# Designing a minibinder for an SMI1/KNR4 family protein

A methionine in a surface loop helps form a nonpolar patch on the target, an SMI1/KNR4 family protein from Alphaproteobacteria. Aromatic residues and glutamates lie nearby, and a 92-residue minibinder started with its first helix laid across them. All structures and binding effects here were computed, and none was tested experimentally.

Target sequence: MEVHDLTGWDQNEGASRDALIDLEKVAPFSLPESYVSFLSASNGGEGPLSIDPYWLILYSAEEVVEIDRSASFHEFFPDCFVIGGSGGGLAVALTADQSRGIKVVLFDMTNVDLQESSIEIAQSFEDLLALLENRND

Starting binder: SRRRSRRRRRRLEYILLLMTAARLKRALRKLKKKLENGEEVTDEEFEELVNLYEKIAEAVENGEFPEEEDAEKQKRRVEEGRKVIERIRELR

The two are predicted to dock like this:
Amino acid sequence: MEVHDLTGWDQNEGASRDALIDLEKVAPFSLPESYVSFLSASNGGEGPLSIDPYWLILYSAEEVVEIDRSASFHEFFPDCFVIGGSGGGLAVALTADQSRGIKVVLFDMTNVDLQESSIEIAQSFEDLLALLENRND
Amino acid sequence: SRRRSRRRRRRLEYILLLMTAARLKRALRKLKKKLENGEEVTDEEFEELVNLYEKIAEAVENGEFPEEEDAEKQKRRVEEGRKVIERIRELR
């Protein structure tokens, strides 16, 4: 999937090699190649999502690293790696499912039961990107 | 660019605020249970509660929760926190 095919995506310049290396180092699991490739083309960004909450923000590699370092999400949701949000109180995260690889979940950052209240919104990062495509010809 | 850096900083600050709110909620749940059970609240636990309470109370006062539903949730949490803090002070 290429970023220029996402006509509704407010893109950034691609992530630097050093930023991606730092990102890989903090991640609690091997990151999906599709996610790393996306950041290489667009270091985060935002755009419309076809499902609730109807808007997706993906953070830059540097933001993801800083959030992981600064916010204690692992205290609440051990295998969670926050990569974005809805622009409000909802976080979008990658999480390991022992039997299914890395999936994408949505959760309310202010709940105490983050893992239990989380909702799977995509089975992979590739599937998440497919949900962005609302305005393409 | 400076505009992009400022946007990223605002996002991080808001995320950290939300996590502070989650920690306040967890601290309140824990300390209310301790009070109900007659268990002693340590100085460290009390200082943490006060610190979290003050941060969220200030954020509510300053309108730092843009969605009204979130702001109302945090306002109720601040009111709960004030009562718990007063109760702990009475026992000390």

The binder's I15 sat against the target's methionine, M109, as well as Y59, I67 and F73, while binder arginines paired with the target's E46, E63, E75 and D113. Each mutant was made from the baseline, the best design up to that point, and compared with it. Changes always refer to the binder.

## The face of helix 1

The first change modeled was A22D, and it appeared to impair binding. The binder's A22, in helix 1, had rested against the target's T110, and the mutant had no reliable placement on the target. Aspartate probably paid a price for shedding water where only a methyl group had been.

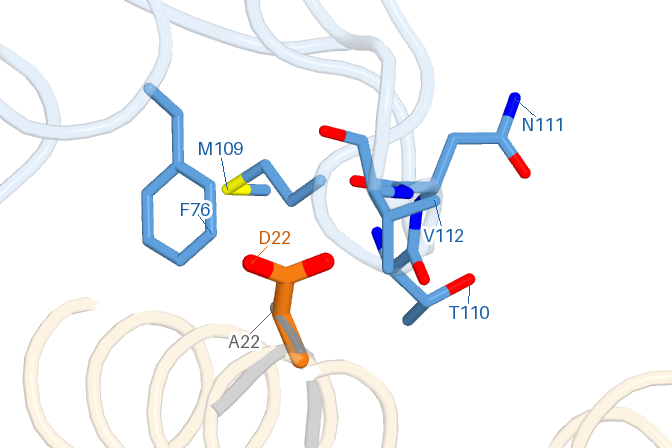
A22D laid onto the earlier pose near target F76 and M109 to V112, with the old side chain gray, the new one orange and target residues blue. Throughout, dashed lines are the polar contacts of just the one model drawn; a bond that most other predictions lack is treated as absent in the text.

With R11I+R26K, the complex was predicted to form less readily. In helix 1, R11 had lain against the target's I57 and Y59 and formed a salt bridge with E63, while R26 had touched F76 and paired with E75. No dependable pose emerged. Isoleucine cannot form a salt bridge, whereas lysine keeps its charge, so R11I was the likelier culprit, though neither was tried alone.

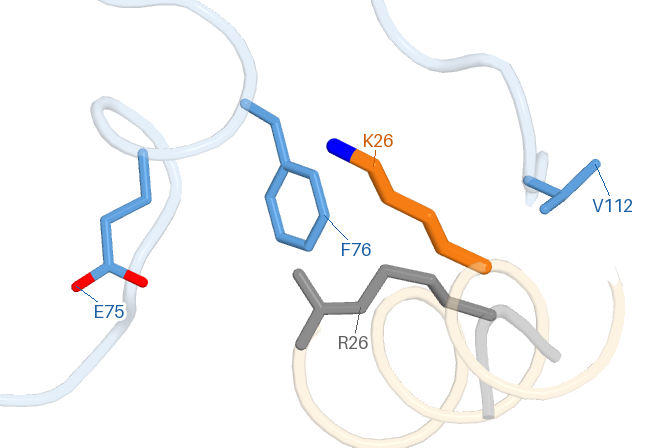
R26K with target E75, F76 and V112.

L12W+R23Y likely disfavored complex formation. The binder's L12 had fitted against the target's E66 and I67, and R23, farther along helix 1, against F76. The mutant's position was uncertain. Either rigid ring may have been hard to accommodate where a more flexible side chain had been.

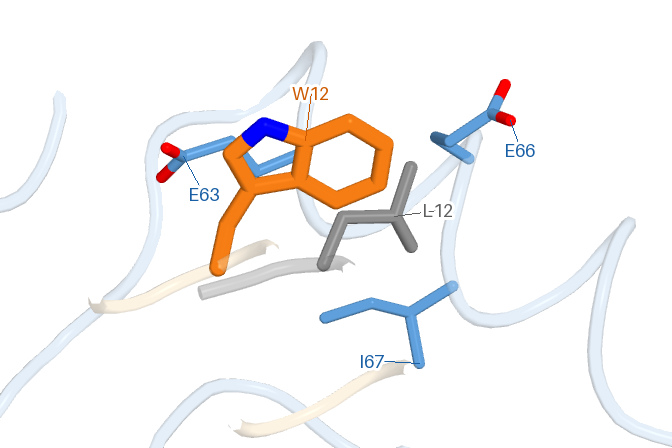
L12W with target E63, E66 and I67.

Carrying R4G+I15E, the binder formed a weaker predicted interaction than the baseline and had no convincing pose. R4, in the N-terminal loop, had hydrogen-bonded to the target's N12, which a glycine side chain cannot do. The other change put a carboxylate where I15 had met the nonpolar patch. Burying that charge was a plausible cost, although the two effects were not separated.

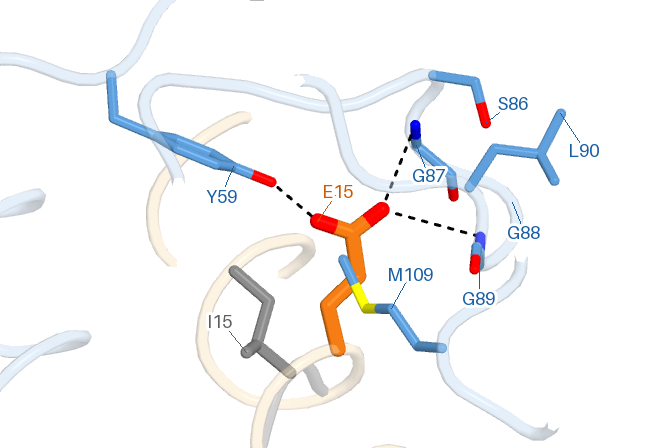
I15E with target Y59, S86 to L90 and M109.

Computed for R8E+A22L was essentially unaltered binding. The pose, however, was different. The binder's R8, early in helix 1, had touched the target's E63, but E8 lay against F76. Position 22 left T110, its leucine settling on Y59, E63 and I67. The tie therefore said little about how either residue suited the original arrangement, and the starting design remained the baseline.

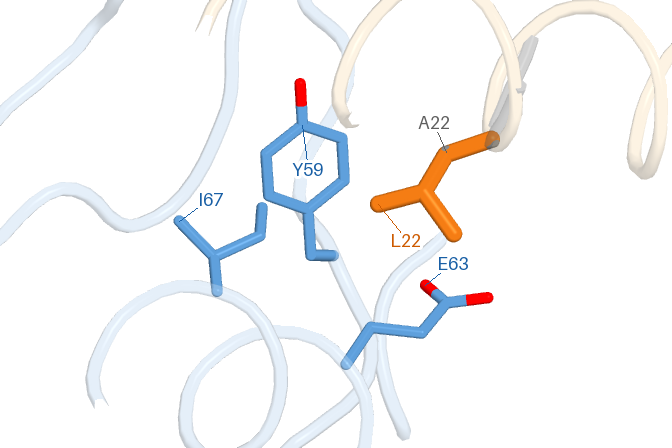
A22L with target Y59, E63 and I67, the old binder laid onto the new pose.

## Around the target's helical surface

The L16Q mutant was thought to be better able to bind the target, and it became the baseline. In helix 1, L16 had covered the target's S70 and A71, whereas Q16 only grazed S70. Elsewhere, the binder's R77 gained a hydrogen bond to the T110 backbone, while K25 and R29 lost contact with V112. A polar amide may have suited the serine's surroundings better than leucine, but the local contacts did not explain the gain.

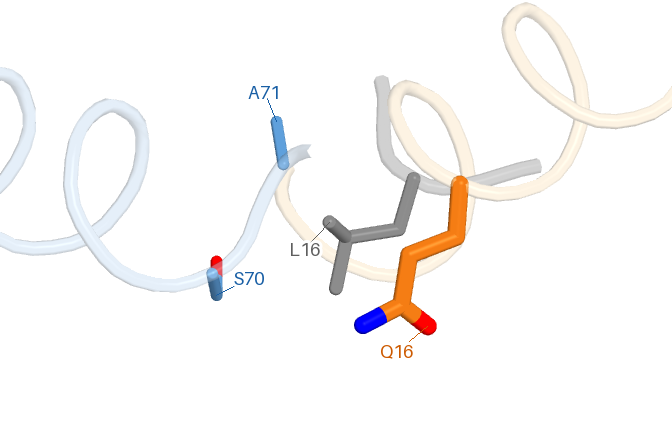
L16Q with target S70 and A71.

Next came M19V+K73R, which appeared in the model to impair binding. The binder's M19 had reached the target's F73 and M109, while the shorter valine met A71 and F73. In helix 3, K73 had formed a salt bridge with the target's D108, but arginine merely brushed D108 and T110. The binder's L18 also lost the target's G89, and R77 lost its hydrogen bond. Either the shorter reach or the missing ion pair could have been responsible.

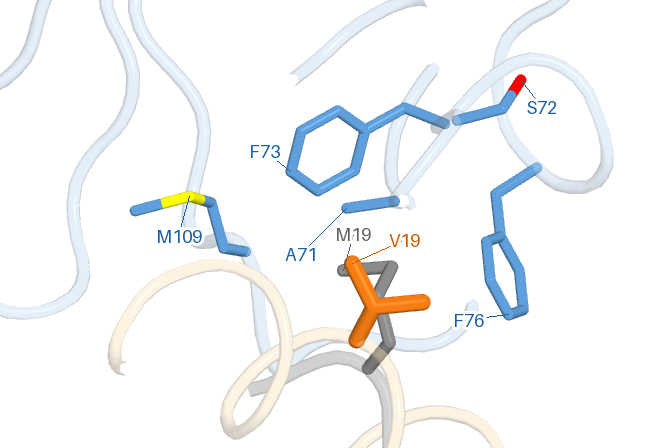
M19V with target A71, S72, F73, F76 and M109.

With L12R+Q74R, the complex was expected to form far less readily, and no trustworthy pose was found. L12 had contacted the target's E66 and I67, while Q74, in helix 3, had scarcely reached T110. Although E66 offered an opposite charge, arginine may have been a poor cover for I67. This echoed the L12W mutant, but both carried a second change.

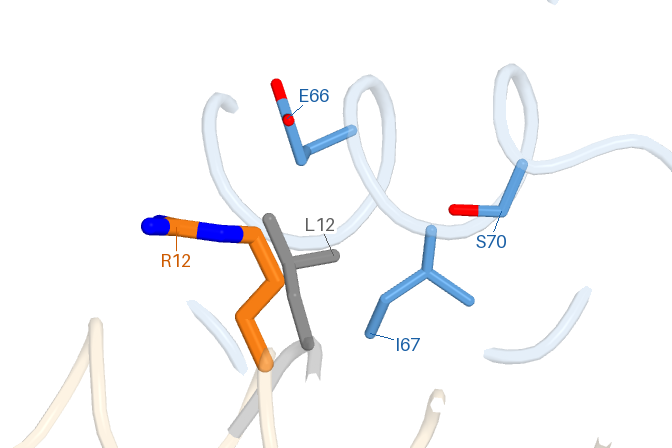
L12R with target E66, I67 and S70.

R4F+R8E likely favored complex formation, and both changes joined L16Q in the baseline. R4 had by then no persistent partner, whereas F4 lay across the target's E62, E63 and E66, presumably on their nonpolar carbons. E8 kept the contact R8 had made with E63 and added a hydrogen bond to S60, despite bringing like charges together. The binder's R2 gained a salt bridge with E62, and R11 packed against E63. The N-terminal region seemed better seated, though neither change could be credited alone.

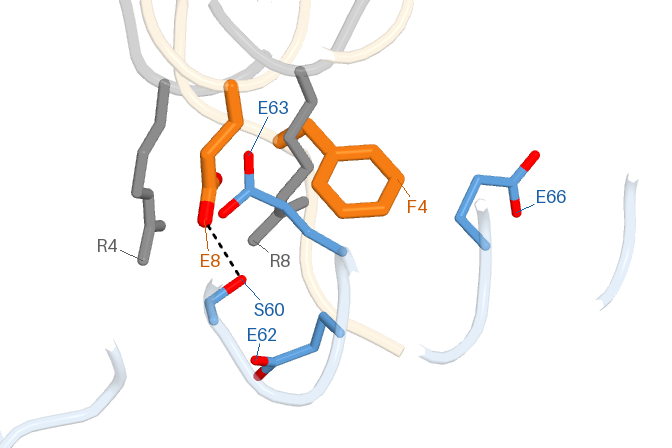
R8E and R4F with target S60, E62, E63 and E66.

## Along the target's loops

Carrying Y14H, the binder formed a predicted interaction that roughly matched the baseline's. Y14, in helix 1, had rested on the target's G88, and the smaller histidine found no lasting contact. That ring-to-glycine contact evidently contributed little, and the baseline kept its tyrosine.

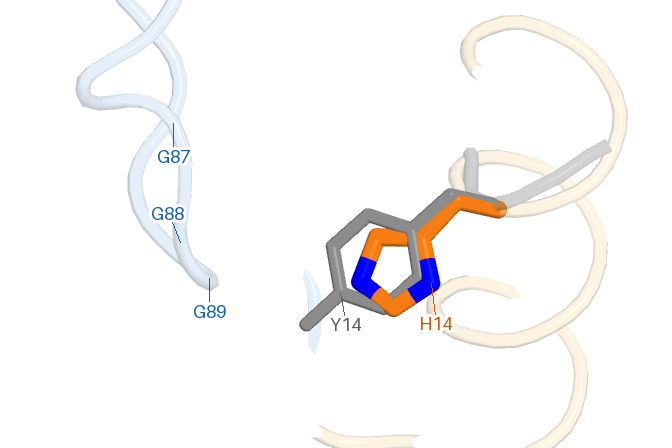
Y14H with target G87, G88 and G89.

Computed for M19R+R26K was tighter binding, and the pair was carried forward. M19 had lain against the target's F73 and F76. R19 packed on A71 and F73 and hydrogen-bonded to the backbone of A71, M109 and N111. Arginine suits such a site because its long stem can cover nonpolar surface while its tip donates hydrogen bonds to carbonyls.

K26 kept the contacts R26 had made with the target's F76 and V112 but gave up E75 and its salt bridge. The binder's Q16 now hydrogen-bonded to the side chain and backbone of S70, while A21 lost T110, and A22 and R23 lost F76. The new bonds suggested R19 as the main contributor, without isolating it.

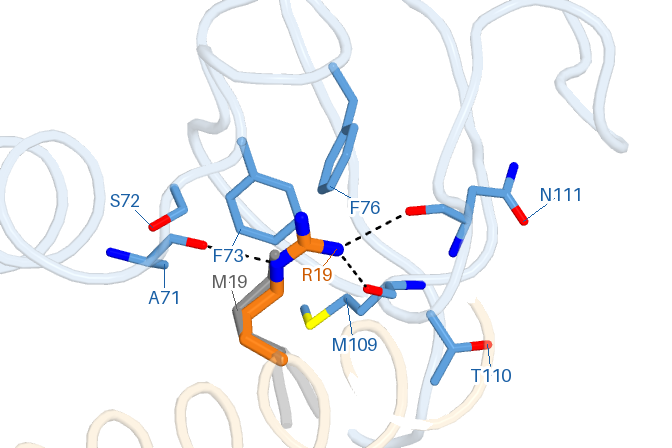
M19R with target A71, S72, F73, F76, M109, T110 and N111.

The E8Y+L18E mutant was thought to be much less able to bind, and it could not be placed with confidence. E8 had hydrogen-bonded to the target's S60, and L18, in the middle of helix 1, had covered M109 and T110. Tyrosine relieved the like-charge pairing with E63 but may have been too bulky, while glutamate at 18 would have pressed a charge against methionine.

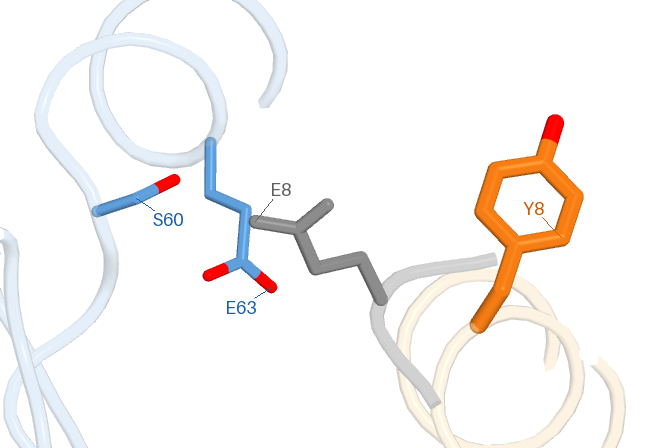
E8Y laid onto the earlier pose, with target S60 and E63.

When L18N+D70T was modeled, it appeared to impair binding. N18 still met the target's M109 and T110, but with a smaller, polar side chain. In helix 3, D70 had hydrogen-bonded to the target's G89 backbone, whereas threonine only skimmed G89 and T110. The binder's K25 traded its bond to the T110 backbone for one to N111, and A21 and A22 picked up T110 and N111, respectively. These gains apparently did not offset poorer nonpolar packing, the lost G89 bond, or both.

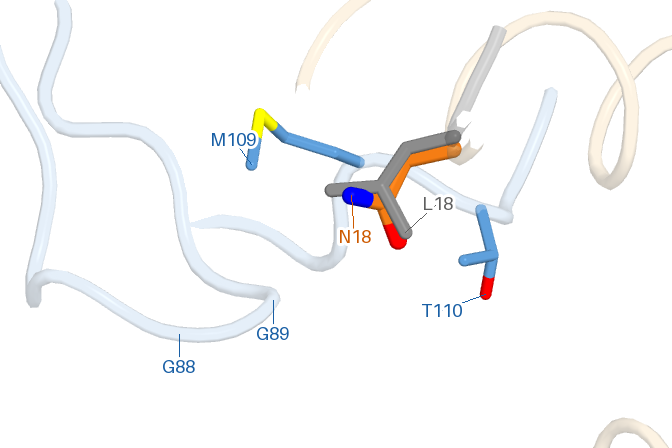
L18N with target G88, G89, M109 and T110.

## The acidic edge and the middle of the interface

With R7F, the complex was predicted to form far less readily. R7, early in helix 1, had formed a salt bridge with the target's E46, and phenylalanine found no stable partner. The binder's R2 and E8 also lost their hydrogen bonds to S60, and R2 its salt bridge with E62. As a lone change, it suggested that the E46 pairing held the whole N-terminal region in place.

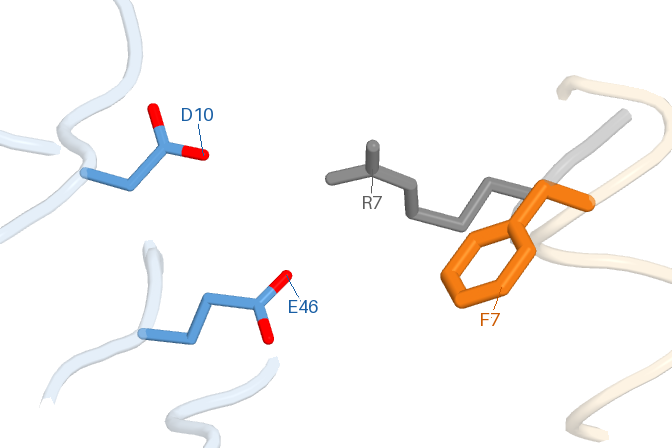
R7F with target D10 and E46.

R19M+R77A likely disfavored complex formation. The restored methionine touched the target's A71, F73, F76 and L114 but could not replace arginine's backbone hydrogen bonds. R77, in helix 3, had only just reached T110, and alanine made no steady contact. The binder's A22 and R23 regained F76, and R29 regained V112, but A22 lost T110 and K25 lost its salt bridge with E116. Since R77 had been peripheral, the result pointed toward R19, though not conclusively.

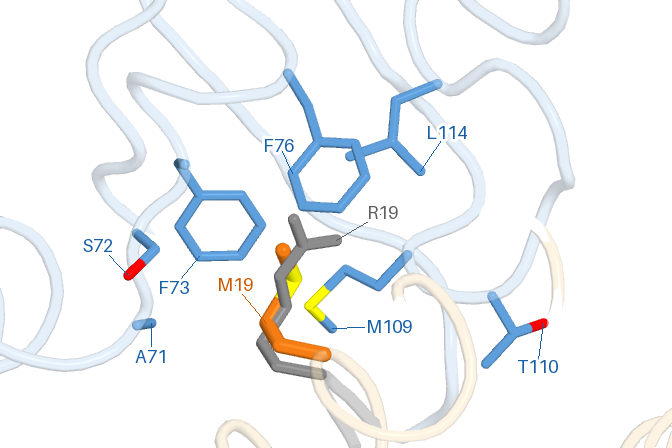
R19M with target A71, S72, F73, F76, M109, T110 and L114.

Carrying A22V, the binder formed a much weaker modeled interaction than the baseline. Valine kept alanine's contact with the target's T110 and added V112. However, the binder's R19 lost its bond to the N111 backbone, and K25 lost both the T110 backbone and E116. The branched side chain probably held the helix away from this loop. That fitted the earlier mutants, since aspartate had given no reliable pose and leucine had appeared only in a different one.

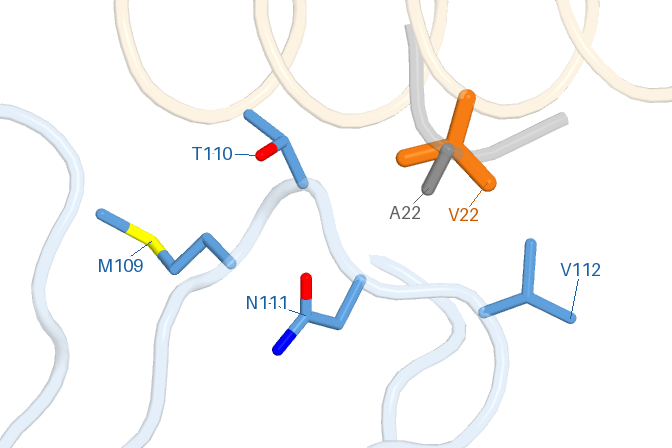
A22V with target M109, T110, N111 and V112.

## What the target wants

The best design carried R4F+R8E+L16Q+M19R+R26K. It had a confidently modeled interface and was predicted to bind far better than the starting design.

Final binder: SRRFSRRERRRLEYIQLLRTAARLKKALRKLKKKLENGEEVTDEEFEELVNLYEKIAEAVENGEFPEEEDAEKQKRRVEEGRKVIERIRELR

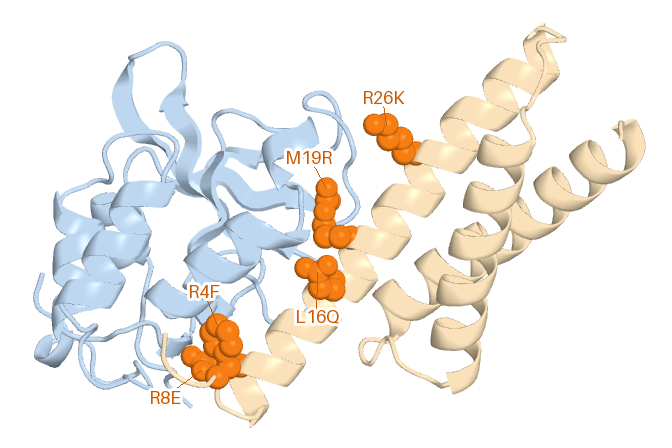
The whole final complex, with the target pale blue, the binder pale orange and side chains that differ from the start as orange spheres.

The predictions favored a nonpolar center on helix 1, with L12 on the target's I67, I15 on Y59, I67, F73 and M109, and L18 on M109 and T110. Beside it, they favored a small alanine at 22, an arginine at 19 that reached the target's backbone, and a polar glutamine at 16 near S70.

Around that center, the favored design paired the binder's R7 with the target's E46, R11 with E63, K25 with E116 and K73 with D108, while D70 bonded to the G89 backbone. F4 and E8 together suited the surface from S60 to E66. Position 14 tolerated histidine, and the salt bridge from position 26 to E75 seemed dispensable.

The clearest things to avoid, by these predictions, were losing the R7 salt bridge and enlarging A22. Charged or polar residues at 12, 15 and 18 also looked unfavorable, although that evidence came only from paired changes.